Student: A leucine on a strand, just ahead of three acidic residues in a row, marks this site on a DUF1488 domain-containing protein from Alphaproteobacteria.

The target is: MGQLAFLDEDRRFDGQCIRFMGIDGKDEVTCGVTTAALKECDPHMQRHGLIPSEAFFEAFERLIVAIHDAARSKYERGEFEPEGSVRIVVHRRDLSP

The starting nanobody is: QVQLVESGGALVQPGGSLRLSCAASGFTLKSASMRWYRQAPGKEREWVAGILGYSGSTKYEDSVKGRFTISRDDARNTVYLQMNSLKPEDTAVYYCAKIVLYDPRTASLYWGQGTQVTVSS

Modelled complex:
């Protein structure tokens, strides 16, 4: 099974996830990391009040290596979402040691 | 060296059609994943459509599904974006982009110069 490379731009917040793109050779794999995972795993994340999208992108950047490793591992194991446009979703449990 | 040159942008009335072209050089288009993006004034650049290199599979942003069609002509090494039923909100600079794989862990986009589409009465 090929290794995912990740697009270094074009991240989008959809209200529930930060979406990002994985590339396995020429195949595109839409990935996401949940806002819950970002809130729970980033020690600098604001947890209360109105949370602007910028805070989630900042958390994503702080956790990017763990997020990419988790997504790559799920891809290698074939752990895909059963339906929808996002093939791989990284949850809090995927970011735990 | 990779070059991408977009053309076909114009002023068109709502409901009209345009076909954008992206002429590629420095690589074989058939094996490349290609994407169209657009950027409206004051907004971030957004993905519109993509075509996967080997399989030729196409994908579209929800707001353009059924109206826009991405295609390629391998003999001319050119990607197209056929835009039908154009709306004022489609007004933007449209960019062609190639996915470039640096190493097994990192990909980036190589951008063309853009072509202006304006949908206005």
């Amino acid at each position: 099974m090929g290794q995912l490379a990740f697009l270094d731009e074009d991240r989008r917040f959809d209200g529930q996830c930060i979406r990002f793109m994985g590339i396995d050779g020429k195949d595109e794999v839409t990935c996401g990391v949940t806002t819950a995972a970002l809130k729970e795993c980033d020690p600098h994340m604001q947890r209360h009040g109105l949370i602007p999208s910028e805070a989630f992108f900042e958390a994503f950047e702080r956790l990017i290596v763990a997020i990419h490793d988790a997504a790559r591992s799920k891809y290698e194991r074939g752990e895909f979402e059963p339906e929808g446009s996002v093939r791989i979703v990284v949850h809090r449990r995927d970011l735990s040691p | 060296q990779v070059q991408l040159v977009e053309s076909g942008g114009a002023l068109v009335q709502p409901g009209g059609s345009l076909r954008l072209s992206c002429a590629a050089s420095g690589f074989t288009l058939k094996s490349a994943s290609m994407r169209w993006y657009r950027q409206a004034p004051g907004k971030e650049r957004e993905w519109v459509a993509g075509i996967l290199g080997y399989s030729g599979s196409t994908k579209y942003e929800d707001s353009v599904k059924g109206r826009f069609t991405i295609s390629r002509d391998d003999a001319r090494n050119t990607v197209y974006l056929q835009m039908n039923s154009l709306k004022p909100e489609d007004t933007a600079v449209y960019y062609c982009a190639k996915i470039v794989l640096y190493d097994p862990r990192t990909a980036s986009l190589y951008w063309g110069q853009g072509t202006q589409v304006t949908v206005s009465s």

How are its variants judged?

Tutor: Structures and substitution effects alike are inferred from a model's assessment of the interface, not measured. Each variant is compared with the baseline, the best nanobody so far. Numbering is sequential along each chain.

Student: In CDR3, A107 rests on that leucine, target L7, and makes backbone hydrogen bonds with target F6 and D8. What does A to W at position 107 do?

Tutor: It is predicted to destabilize the complex severely. No reliable binding arrangement emerges, probably because an indole cannot fit where the backbones run so close.

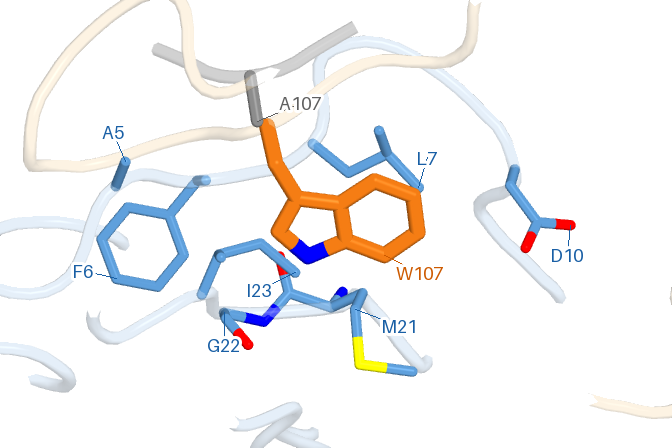
A to W at position 107, overlaid on the earlier pose, with the old side chain gray, the new one orange, and target residues including F6, L7 and I23 blue. In every panel, a dashed line is a polar contact in that particular model; the text follows the consensus of the predictions, so the two can differ.

Student: S33 in CDR1 only grazes target K26 and E28. What about S to H at position 33?

Tutor: This is predicted to stabilize the complex and becomes the baseline. Histidine hydrogen-bonds to the backbone of target G25 and lies against K26, apparently spanning a gap that serine leaves open.

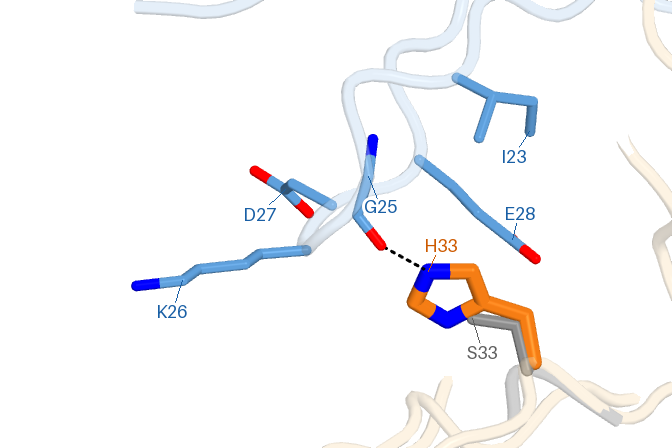
S to H at position 33, with target G25, K26 and E28.

Student: And L to F at position 109, where the CDR3 leucine contacts target L7 and E9?

Tutor: Strong destabilization is predicted. The model cannot place this nanobody confidently, and the rigid ring may be too bulky for the spot.

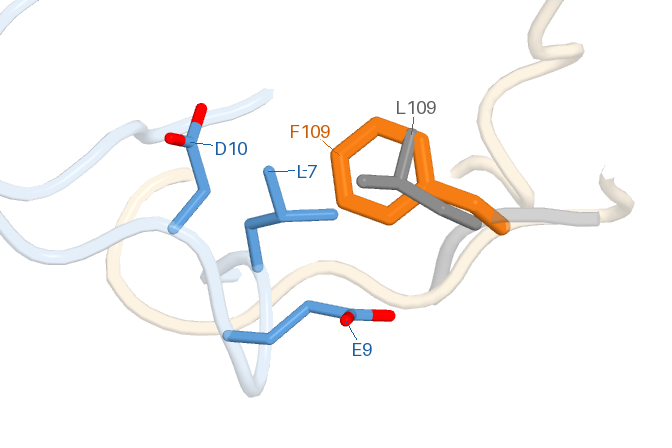
L to F at position 109, overlaid on the earlier pose beside target L7, E9 and D10.

Student: I99 in CDR3 sits against target I23. Does I to L at position 99 matter?

Tutor: It is predicted to destabilize the complex. Leucine still meets target I23, so the contacts don't explain the loss, though isoleucine's branching may fit better.

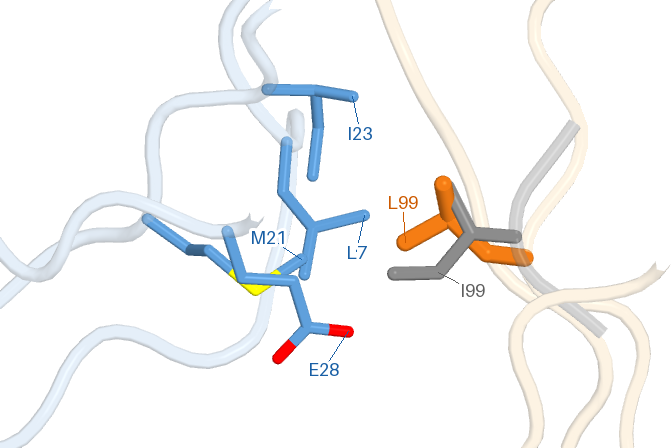
I to L at position 99, near target L7, M21 and I23.

Student: L101 in CDR3 also touches target I23. How does L to W at position 101 fare?

Tutor: The complex is predicted to be far less stable. No dependable pose results, which suggests too little room for tryptophan.

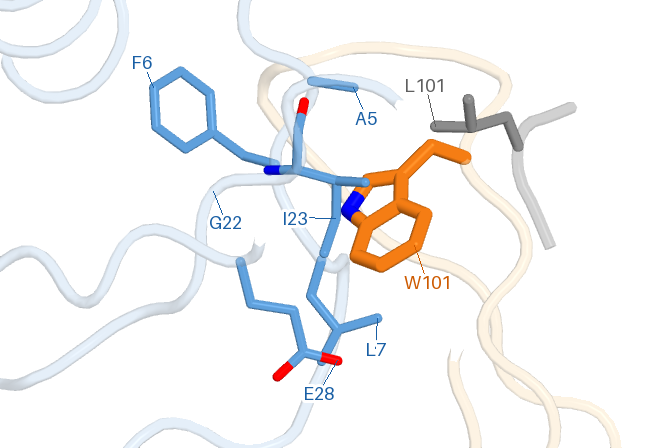
L to W at position 101, overlaid on the earlier pose near target A5, L7 and I23.

Student: Y102 in CDR3 hydrogen-bonds to target D8. What follows from Y to R at position 102?

Tutor: Stabilization is predicted, so R102 joins H33 in the baseline. Arginine forms a salt bridge with target D8, and its charge plausibly suits this acidic stretch. Elsewhere, nanobody W111 gains contact with target E9, while nanobody L101 leaves target I23.

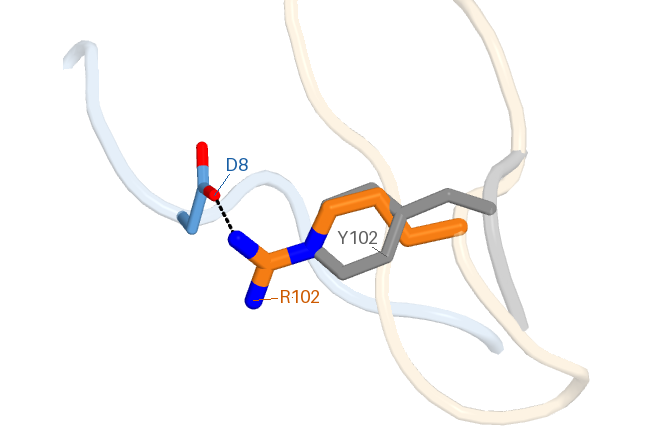
Y to R at position 102, with target D8.

Student: R105 in CDR3 bonds backbone to backbone with target F6, forms a salt bridge with D69 and leans on the like-charged R72. What about R to T at position 105?

Tutor: Predicted stability is about the same, and R105 stays. Threonine keeps the backbone bond and the packing against target R72, so losing the attraction may be offset by losing the repulsion. The bridge from nanobody R102 to target D8 also disappears, a caution against crediting that bridge too heavily.

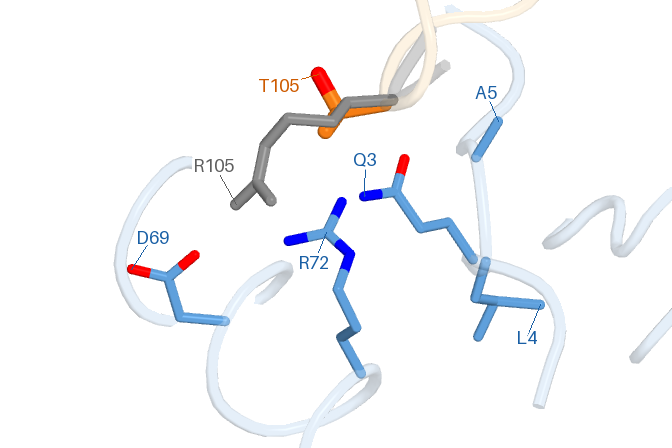
R to T at position 105, near target D69 and R72.

Student: In CDR2, Y54 lies against target K26. What does Y to H at position 54 change?

Tutor: Little in predicted stability, so the baseline stands. Histidine only brushes target K26, suggesting that this packing contributes little.

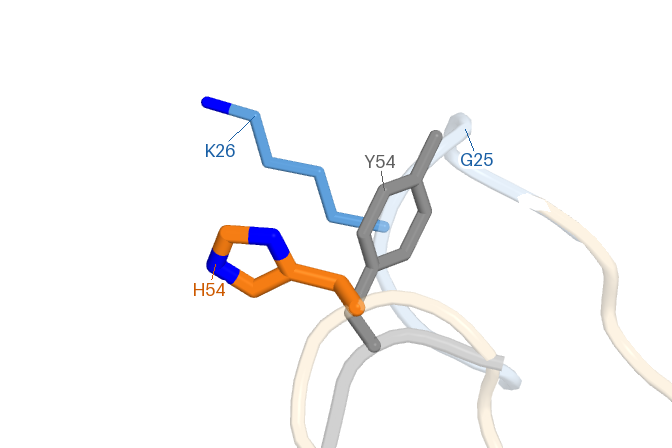
Y to H at position 54, beside target G25 and K26.

Student: Nanobody L101 now just skims target A5. How about L to I at position 101?

Tutor: The substitution is predicted to be neutral and isn't kept. Isoleucine reaches target I23, but that contact seems dispensable from this position.

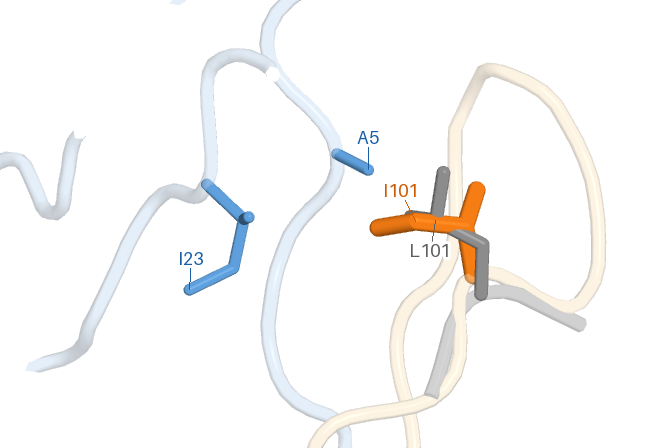
L to I at position 101, with target A5 and I23.

Student: And R to K at position 105, where arginine engages target F6, D69 and R72?

Tutor: The complex is predicted to be about as stable, and arginine remains. Lysine keeps the backbone bond and stays against the positive target R72, yet loses the bridge to D69. That bridge therefore looks optional.

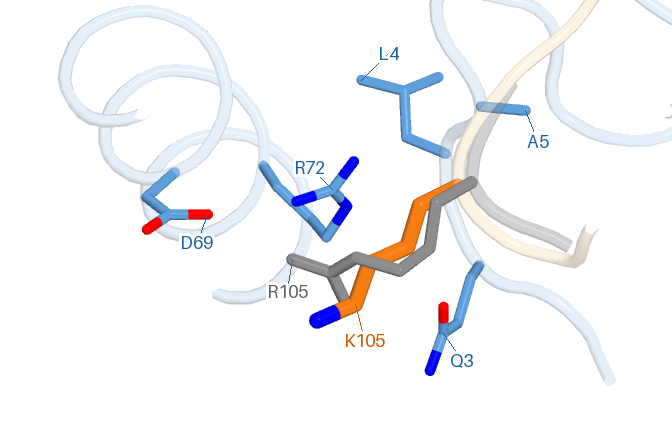
R to K at position 105, near target D69 and R72.

Student: What about A to R at position 107, where alanine lies along target F6, L7 and D8?

Tutor: That is predicted to destabilize the complex greatly. The nanobody has no convincing placement. Even with acidic target residues nearby, arginine is probably too large.

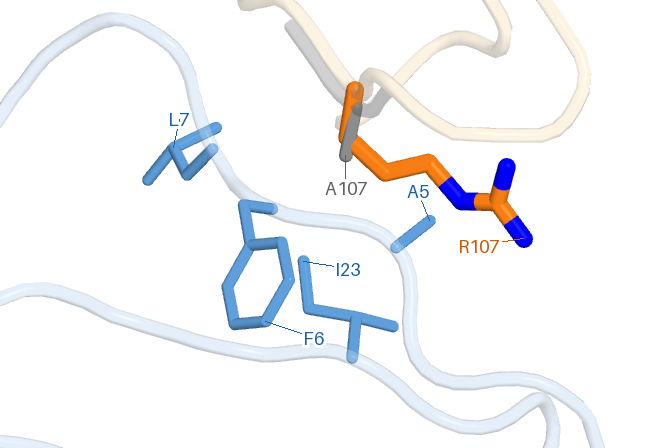
A to R at position 107, with target F6, L7 and I23.

Student: G53 in CDR2 has no consistent target contact. What happens with G to A at position 53?

Tutor: It is predicted to stabilize the complex and is carried forward. Alanine touches target G25 and K26 only lightly. However, nanobody H33 moves its hydrogen bond from the backbone of target G25 to that of D24 and gains packing against D27 and E28, while nanobody W111 loses target E9. The methyl may act indirectly, stiffening CDR2 or repositioning the histidine.

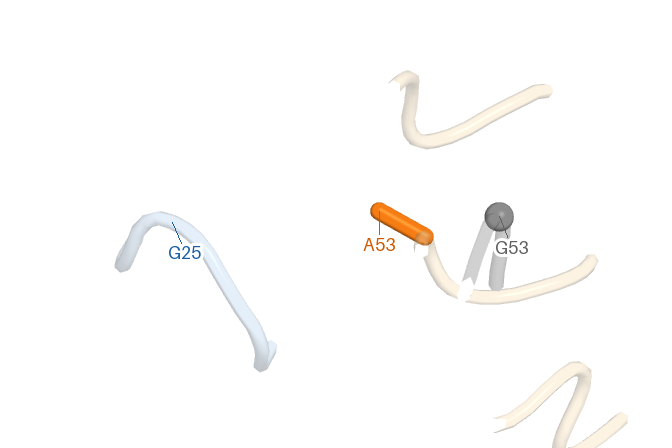
G to A at position 53, beside target G25.

Student: S108 in CDR3 hydrogen-bonds to target D8. What of S to F at position 108?

Tutor: The prediction is a destabilized complex. Phenylalanine merely grazes target L7 and D8, and nanobody A107 loses a contact it has with target I23 in the baseline. Removing the aspartate's hydroxyl partner is a likely cost.

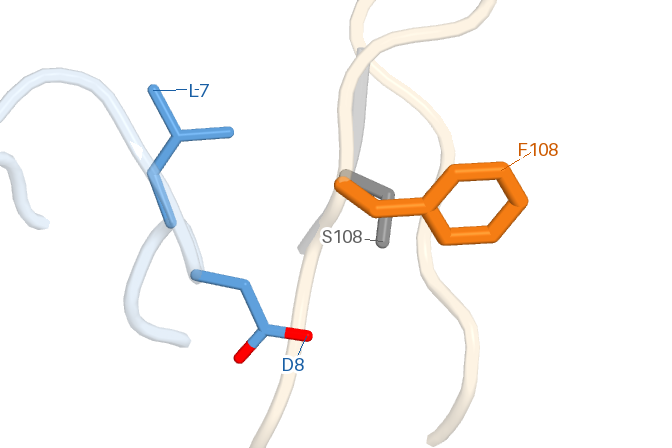
S to F at position 108, with target L7 and D8.

Student: So nanobody A107 now touches target L7 and I23, besides its backbone bonds. What does A to L at position 107 do?

Tutor: It is predicted to destabilize the complex sharply. Leucine retains those contacts and adds packing against target A5 and F6, and nanobody T106 and L109 gain contacts too. But nanobody H33 trades target D24, D27 and E28 for I23. Extra bulk may shift the whole nanobody, consistent with tryptophan and arginine here.

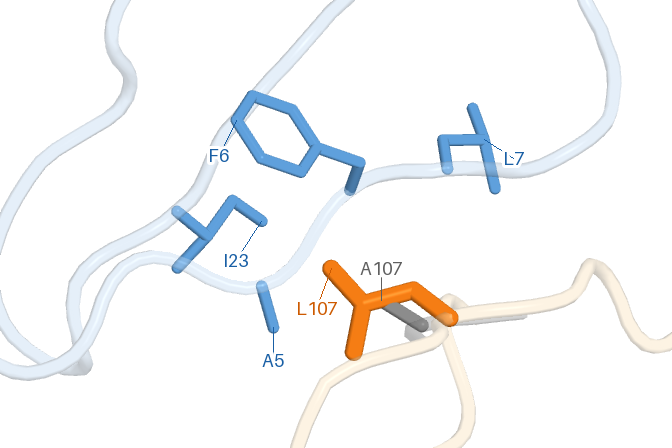
A to L at position 107, among target A5, F6, L7 and I23.

Student: Nanobody Y54 now makes only glancing contact with target G25 and K26. And Y to R at position 54?

Tutor: Predicted stability holds level, so tyrosine stays. Arginine finds no lasting partner, and as with histidine, the position appears peripheral.

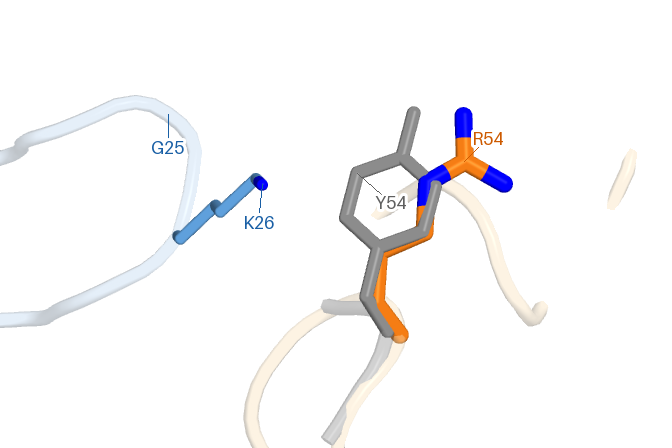
Y to R at position 54, near target G25 and K26.

Student: Nanobody H33 bonds to the backbone of target D24 and nestles against K26, D27 and E28. How does H to Y at position 33 compare?

Tutor: This variant is predicted to destabilize the complex. Tyrosine contacts target I23 and E28 without that hydrogen bond, and nanobody A107 loses target I23. Histidine may have the reach this spot needs, with serine too short and tyrosine too long.

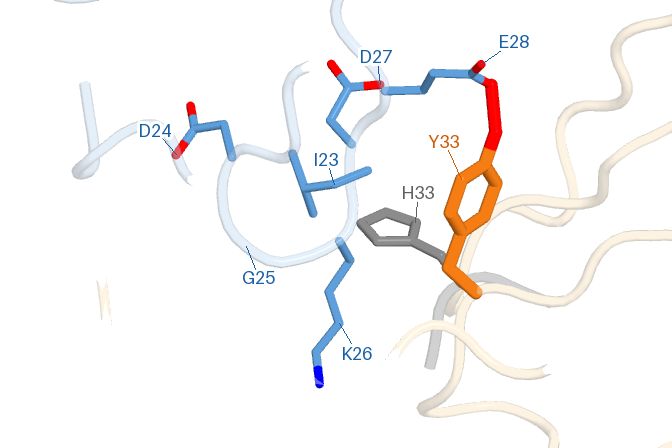
H to Y at position 33, alongside target I23 through E28.

Student: L52 in CDR2 rests against target D27 and E28. What about L to F at position 52?

Tutor: A large destabilization is predicted. Phenylalanine keeps only target E28. Nanobody T106 gains target D8, but H33 loses its hydrogen bond and A107 its contact with target I23, so the ring seems to disturb the wider fit.

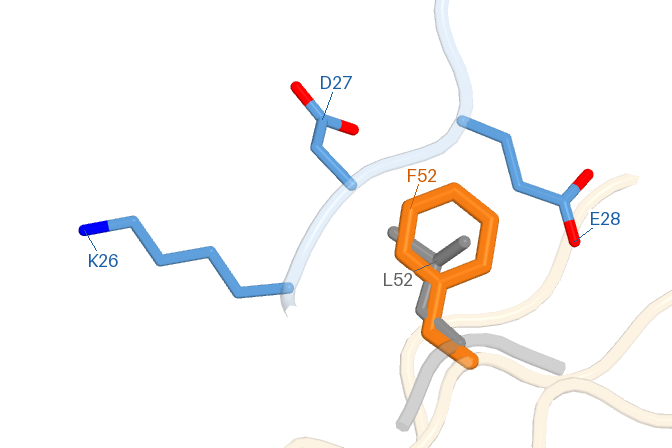
L to F at position 52, with target K26, D27 and E28.

Student: Nanobody R105 still meets target F6, D69 and R72. What does R to T at position 105 do on this baseline?

Tutor: Again the prediction is essentially unchanged, and arginine is retained. Threonine keeps only the backbone bond to target F6, suggesting that the main chain matters more here than the side chain.

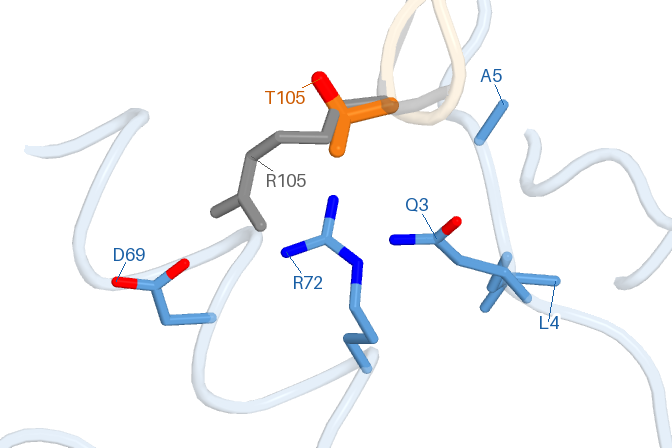
R to T at position 105, with target A5, D69 and R72.

Student: And L to V at position 109, where leucine spans target L7 and E9?

Tutor: Valine is predicted to destabilize the complex. It holds target L7 but loses E9, although nanobody I99 gains contact with target L7. Valine is probably too short, where phenylalanine seems too bulky.

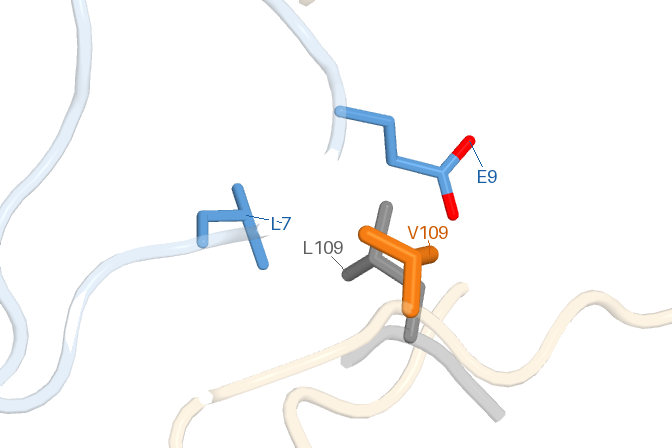
L to V at position 109, beside target L7 and E9.

Student: Which design ranks highest overall?

Tutor: The one carrying H33, A53 and R102. It is predicted to form a far more stable complex than the starting nanobody, with a confidently modelled interface.

Its sequence is: QVQLVESGGALVQPGGSLRLSCAASGFTLKSAHMRWYRQAPGKEREWVAGILAYSGSTKYEDSVKGRFTISRDDARNTVYLQMNSLKPEDTAVYYCAKIVLRDPRTASLYWGQGTQVTVSS

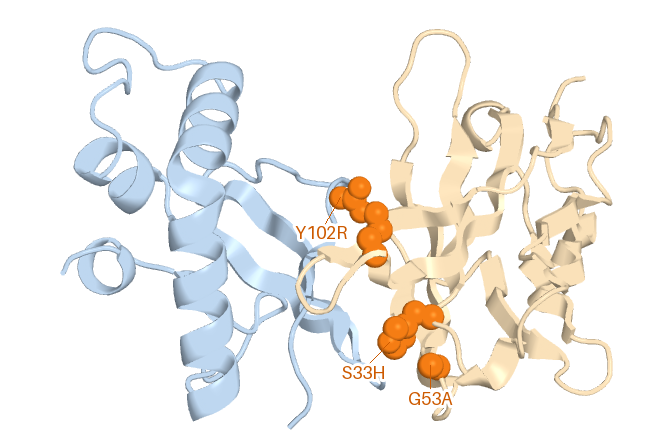
The whole final complex, with the target pale blue, the nanobody pale orange and side chains that differ from the start as orange spheres.

Student: What does this target want from a binder?

Tutor: The predictions favor a CDR3 whose backbone pairs with target F6 and D8 through positions 105 and 107. Around target L7 and I23, they prefer closely fitted aliphatic side chains: alanine at nanobody position 107, isoleucine at 99 and leucine at 109.

For the acidic residues, they favor positive or hydrogen-bonding partners, with nanobody R102 and S108 facing target D8. Nanobody R35 bridges target D10 and E28, and framework Y37 bonds to target D10, though no variant tests either. Beside target D24 through E28, the preferred nanobody residues are H33, L52 and A53.

Positions 54 and 105 tolerate the substitutions tried, and 101 accepts isoleucine. The predictions argue against enlarging A107, shortening L109, swapping I99 for leucine, or putting large aromatic rings at 33, 52, 101, 108 or 109.